Q: What chemical problem does a binder face on this alpha/beta hydrolase fold-3 domain protein from Actinomycetes?

Target: MRCYLPPPAPIGTPTPTLVWLHGGAFFAGGLDQPESDAFARALARRGVRVVSVDYPLAPLLSTRWPFPHRSASGVARVRFPGQVHDLSAVLTHVRATSAGPVLLGGASAGACLAAGTAVAAAAGDGGQRLDGAVLAYGFFHARLPPRPRALRARLRGRRRFTHTRWPMTAMNLNYTGSRSRLGNPSAFPGGHRLAGFPPTLLLDADRDAMRASSDLFAADLAAAGVRLEHQVLPESVHGFLGRPHEPAFTAGVDVIAAVIARWTAERVTATA

Starting minibinder: GLIPALVQDDDGNFYPKLRTEEELDKIMDEAEQVQLALKREYTDELGREVTILGVIVIFDSGPFVIFFPIIDPD

Here is the predicted structure of the unmutated complex.
């Protein structure tokens, strides 16, 4: 993992910590990509300690298919639940070493991992207790829900054809390794009971098929009585936190920083 | 639209066959296991980065393989 430190906080204001999970369809990504490094730097400048995690990736065979090969990295690849177990251990460590709020978040597949780990944390003994979840352009279902007509109208060009149901299901089966695991709420929490799920920001991309999943997940969170903020960033596309030169990046970082600051301030007044 | 796939016949030969998204969705709904494979990465004539993934679906009769390009969306 990689830690990003904010400027010193004012006296009496505890520094919030965000444990952050990059995207990459469970099989790709790392600490150096903009969705990790540029995002973490930008959020740290706004007063948030960021712990960016290099969670173990799902399997990907080499280019010499059909002959299976080990991944090019030296790090062993794993299937669900290995990522959730590793992230739960990270949360135990961060919580034990942090005076301020501890939040978990991620982008795309990282948001799915964050939500599944939050389900596991809610079932635990409190050593992994979360003060919030930050879920950016995520999906939460093993099978992508149908796209409503209003959403289909917002998709343009090839984005009408990206992130369709069958490739998402394939990616999710590669992550879990079996069909039976798709039903585990720590793999895909959408459609499951969410008792004890932390206060949640859902920050979605406007022109993104994954909104079909996030909208249903928002309904699940509301039904569970979870404190929910659900925002759609106008005209943004999937992966906007990985594009630091585009306006949607700064807009998205500002939303996340403002929500974390507000939750941090509320916690201080509640405990004082 | 139609998605080209490589399928293995009963004799072990591969051939291209077009599939609808609905047909591929049914295959995924019945799949017990999937293994992703990186087939190829290259930059096309328009400067776009292209990744070709293999989606290996395991059936009792043998693997069903789909190759599809992922192009970096601009």
């Amino acid at each position: 993992m990689r830690c990003y430190l904010p400027p010193p906080a004012p006296i009496g204001t505890p520094t919030p910590t965000l444990v952050w999970l990059h995207g990459g369809a469970f099989f790709a990504g790392g600490l150096d990509q903009p969705e990790s490094d540029a995002f973490a730097r930008a959020l740290a400048r706004r007063g948030v300690r960021v712990v960016s995690v290099d969670y173990p990736l799902a399997p990907l065979l080499s280019t010499r298919w059909p002959f299976p090969h080990r991944s090019a990295s030296g790090v062993a690849r794993v299937r669900f639940p290995g990522q959730v177990h590793d992230l739960s251990a990270v949360l135990t460590h961060v919580r034990a070493t942090s005076a301020g709020p501890v939040l978990l978040g991620g982008a795309s597949a990282g948001a799915c991992l964050a939500a599944g780990t939050a389900v596991a944390a809610a079932a635990g003994d409190g050593g992994q207790r979360l003060d919030g979840a930050v879920l950016a352009y995520g999906f939460f279902h093993a099978r992508l829900p149908p796209r409503p007509r209003a959403l289909r109208a917002r998709l343009r060009g090839r984005r009408r054809f990206t992130h369709t149901r069958w490739p998402m299901t394939a990616m999710n089966l590669n992550y879990t390794g079996s069909r039976s695991r798709l039903g585990n709420p720590s793999a895909f929490p959408g459609g499951h009971r969410l008792a004890g799920f932390p206060p949640t920001l859902l920050l979605d991309a406007d022109r993104d098929a994954m909104r079909a999943s996030s909208d249903l997940f928002a309904a699940d969170l509301a039904a569970a009585g979870v404190r929910l903020e659900h925002q759609v960033l106008p005209e943004s596309v999937h992966g906007f936190l990985g594009r630091p030169h585009e306006p949607a990046f700064t807009a998205g970082v500002d939303v996340i920083a403002a929500v974390i600051a507000r939750w941090t301030a509320e916690r201080v007044t509640a405990t004082a | 639209g139609l998605i080209p796939a490589l399928v293995q016949d009963d004799d072990g030969n591969f051939y291209p066959k077009l599939r609808t998204e609905e047909e591929l969705d049914k295959i995924m709904d019945e799949a017990e296991q999937v293994q992703l494979a990186l087939k190829r990465e290259y930059t096309d004539e328009l400067g776009r980065e292209v990744t070709i993934l293999g989606v290996i679906v395991i059936f009792d009769s043998g693997p069903f393989v789909i190759f599809f390009p992922i192009i970096d969306p601009d």

A: The site mixes greasy side chains, including W166, L61 and F27, with arginines such as R79, R143 and R165. A binder has to cover the former while leaving the latter access to water or polar partners. Every structure and every effect on binding described here comes from computation, not experiment.

Q: What does D25L+M28N do in the binder's first helix?

A: It is predicted to be severely damaging. In the parent sequence, D25 forms salt bridges with target R143 and R165, while M28 lies against target W166, T169 and A170. The variant cannot be placed reliably, perhaps because it gives up both a complementary charge and a hydrophobic surface.

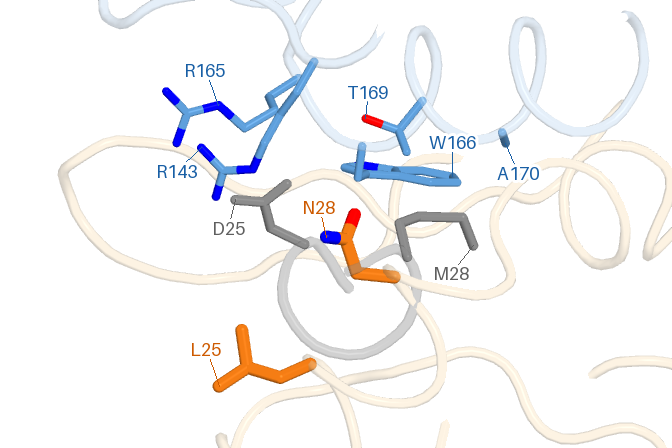
D25L+M28N beside target R143, R165 and W166, with old side chains gray, new ones orange and target residues blue. Only one of the repeated predictions is pictured each time, with dashes for its possible hydrogen bonds; the text counts only contacts that most of the models share.

Q: And L24A+F67L?

A: The modelled interface improves, and this becomes the parent sequence. Helix position 24 still touches target W166, while strand position 67 switches from target W65 to W166. Binder E21, D25 and P69 also gain contacts with W166, although the links to target T164 and from D25 to target R143 go. Smaller side chains may let the binder settle around that tryptophan, but neither substitution can be credited alone.

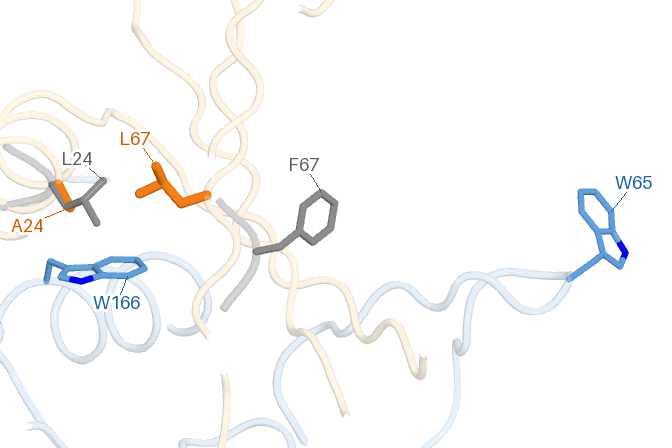
L24A+F67L with target W65 and W166.

Q: How does I3V+V34T+Q35Y fare?

A: The modelled interface deteriorates sharply, leaving no dependable binding arrangement. On the parent's strands, I3 touches target W166, V34 meets target A170, L173 and N174, and Q35 contacts target L61 and hydrogen-bonds to R79. A hydroxyl in a largely nonpolar patch, or a bulky ring next door, could be responsible.

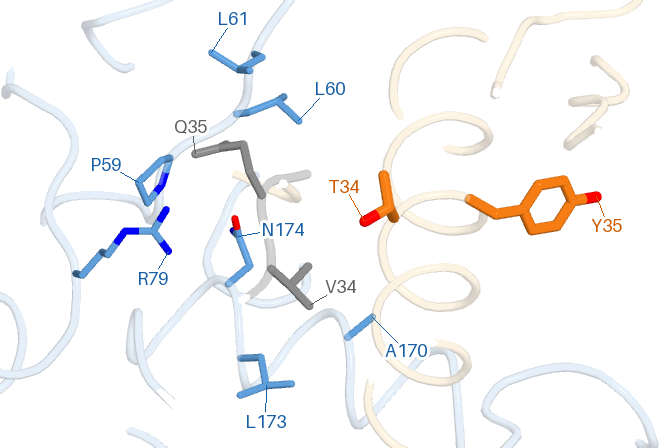
V34T+Q35Y near target L61, R79, A170 and L173.

Q: What about I3V+Q35D?

A: That pair is predicted to be damaging. V3 still reaches target W166, and D35 makes a salt bridge with target R79, but position 35 loses target L61 and binder V34 loses target N174. The lost packing may outweigh the new charge pair in this design.

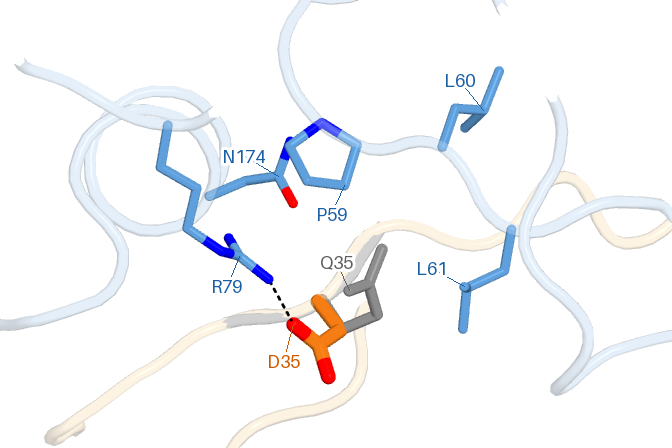
Q35D with target L61, R79 and N174.

Q: What follows from A31P+L67K+D74E?

A: Heavy damage is predicted, and the binder's placement becomes uncertain. In the parent, the loop backbone at A31 hydrogen-bonds to target R179, L67 rests on target W166, and terminal D74 pairs with target R158, R159 and R243. Glutamate keeps that charge, so a backbone constrained by proline or a lysine in a hydrophobic contact seems the likelier cause.

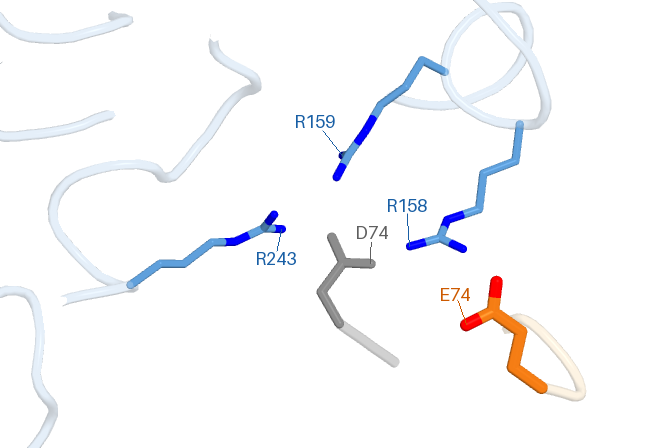
D74E with target R158, R159 and R243.

Q: And E21I+A31K+Q35W?

A: The modelled interface deteriorates greatly, with no trustworthy complex to inspect. Isoleucine cannot make E21's hydrogen bond to target W166, lysine brings positive charge near target R179, and tryptophan may crowd the space by target L61 and R79. Any of these could contribute.

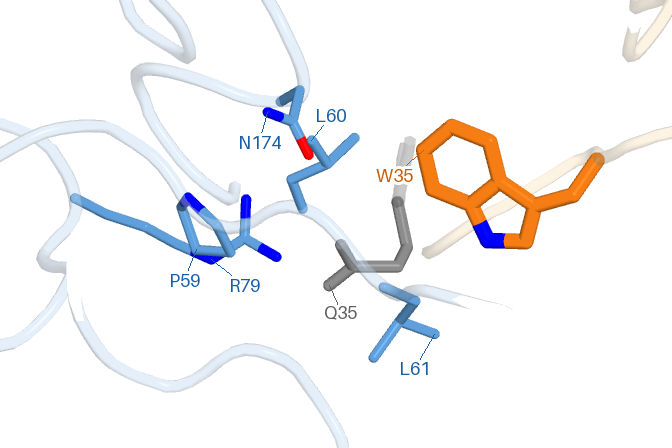
Q35W among target L60, L61 and R79.

Q: What happens with Q33R+V34L, in the third strand?

A: This design is predicted to be very damaging, and its position on the target is unresolved. Parent Q33 only grazes target G177 and S178, whereas V34 fits against the target helix at A170, L173 and N174. Leucine may be too long for that space, and another arginine may suit this positive surface poorly.

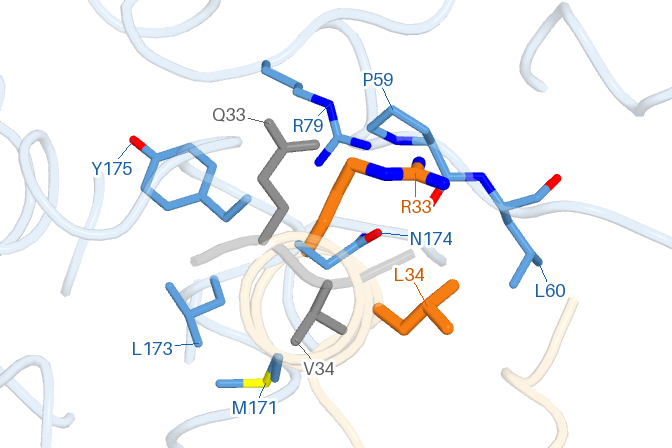
Q33R+V34L near target R79, L173 and N174.

Q: How about A24V+A37Y+V55I?

A: The modelled interface deteriorates badly. V24 stays on target W166, strand residue 55 shifts from target W166 to A170, and Y37 reaches beyond target L61 to P68 and W65, hydrogen-bonding to the latter. However, binder E21 loses its hydrogen bond to target W166, and binder L38 its backbone pairing with target L61. The added bulk may push the third strand out of alignment despite the new contacts.

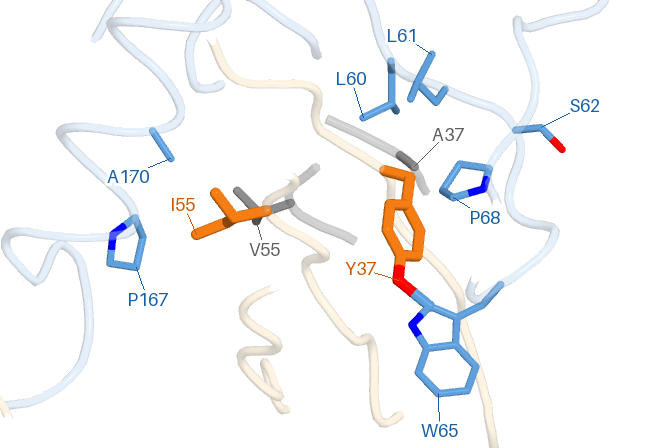
A37Y+V55I with target L61, W65, P68 and A170.

Q: What is predicted for E21H+L67Y+P69Q?

A: It is predicted to be damaging. H21 keeps the hydrogen bond to target W166 and Y67 keeps the packing there, but loop residue 69 now only brushes it. That looser contact may cost more than binder V34 gains from a new backbone hydrogen bond to target R79.

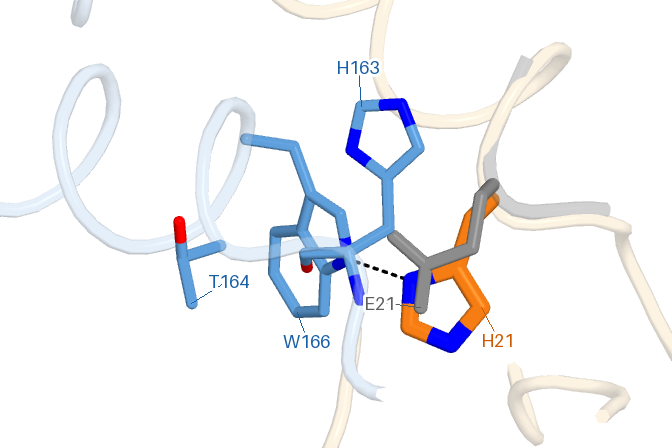
E21H beside target H163, T164 and W166.

Q: And A24W+D25I+L36D?

A: Severe damage is predicted, and no credible arrangement emerges. Parent L36 lies against target F27 and N174 and pairs its backbone with target L61, so aspartate would probably bury a charge. In the helix, tryptophan may crowd target W166, while isoleucine removes D25's hydrogen bond to that residue's backbone.

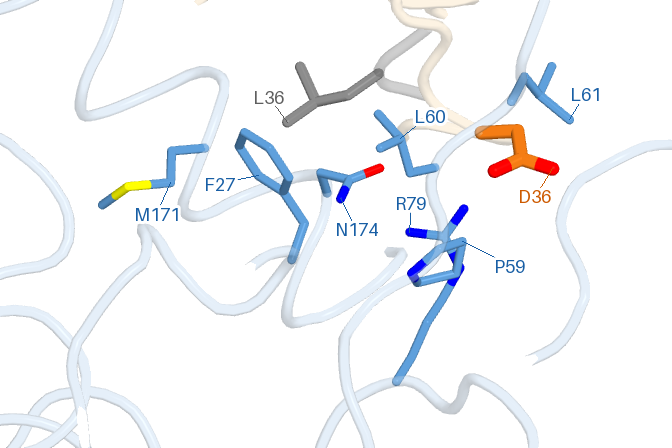
L36D with target F27, L61 and N174.

Q: What does E30R+V55Q+P69W do?

A: The modelled interface deteriorates. Helix position 30 still hardly meets target R179, Q55 retains contact with target W166, and W69 touches target P167 as well as W166. These contacts do not explain the decline.

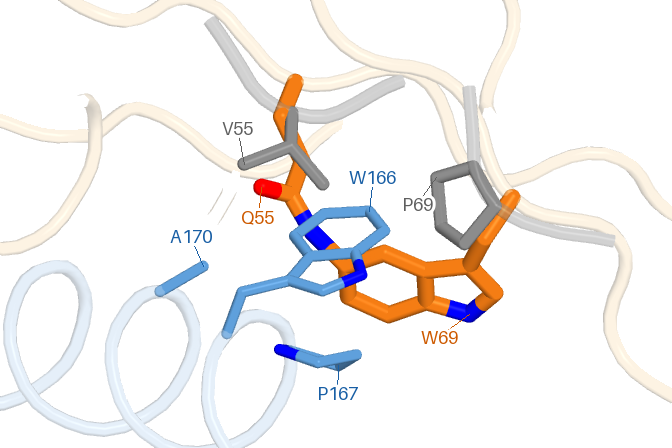
V55Q+P69W near target W166, P167 and A170.

Q: How does Q35D+T43S+G54V fare?

A: It is predicted to be advantageous and becomes the parent sequence. D35 forms the salt bridge with target R79, this time keeping contact with target L61. Binder D29 gains a salt bridge to target R165 and Q33 settles against target G177, although the backbones of binder M28, A31 and L36 each lose a hydrogen bond. Strand positions 43 and 54 make no consistent target contact before or after. They may adjust the binder's shape, but since Q35D also appears in a damaging design, the credit belongs to the combination.

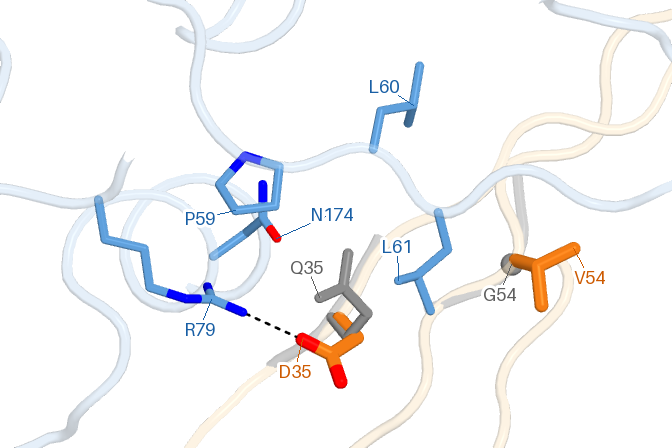
Q35D+G54V with target L61, R79 and N174.

Q: What about E21A+A24L+D35Q?

A: The modelled interface deteriorates. L24 still contacts target W166, but A21 cannot hydrogen-bond to it, and Q35 only skims target L61 and R79. Binder D29 also loses its salt bridge to target R165. Backbone hydrogen bonds to target R179 return, apparently without making up for those losses.

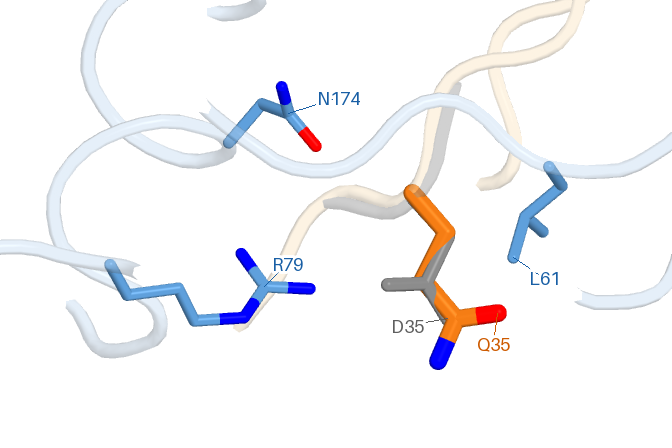
D35Q beside target L61, R79 and N174.

Q: And L18R+E21A+I56F?

A: This is predicted to be highly damaging, with no reliable placement of the binder. Alanine again removes E21's hydrogen-bonding group from beside target W166. On the parent's strands, L18 has no lasting target contact and I56 scarcely reaches target L61, so charge or bulk there may disturb the binder's own fold.

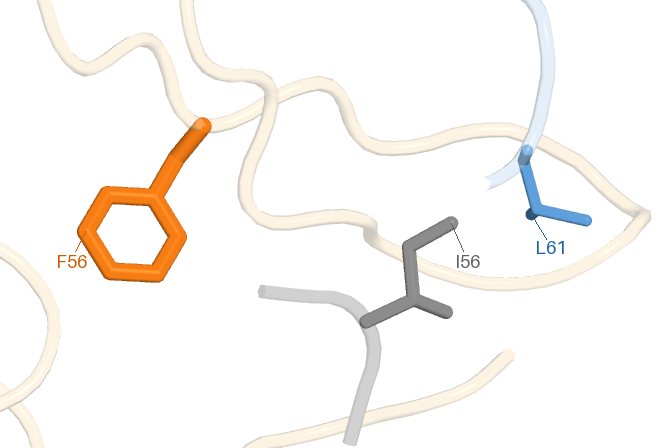
I56F near target L61.

Q: Which design is best overall?

A: The one carrying L24A+Q35D+T43S+G54V+F67L, whose interface is confidently modelled and predicted to be far better than the starting one.

Its sequence: GLIPALVQDDDGNFYPKLRTEEEADKIMDEAEQVDLALKREYSDELGREVTILVVIVIFDSGPFVILFPIIDPD

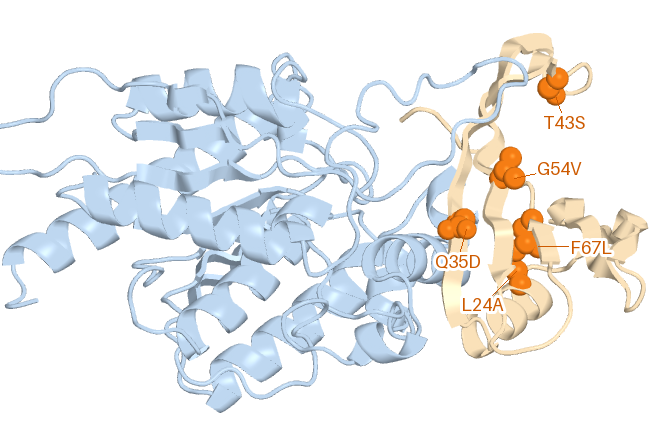
The whole final complex, with the target pale blue, the binder pale orange and side chains that differ from the start as orange spheres.

Q: What does this target want from a binder?

A: The predictions favor surrounding target W166 with nonpolar side chains, here binder I3, A24, M28, L67 and P69, supported by hydrogen bonds from E21 and D25. They also favor a strand whose backbone pairs with target R179 and L61, placing compact V34 against target A170 and L173, and hydrophobic L36 against target F27. Acidic binder residues complement the arginines, with D29 meeting target R143 and R165, and D35 meeting target R79 while staying against L61.

Designs that put polar groups at binder positions 28, 34, 36 or 67, add bulk at 24, 34, 35 or 37, or remove the hydrogen bond at 21 are all disfavored. Because the substitutions come in groups, these preferences at single positions remain inferences.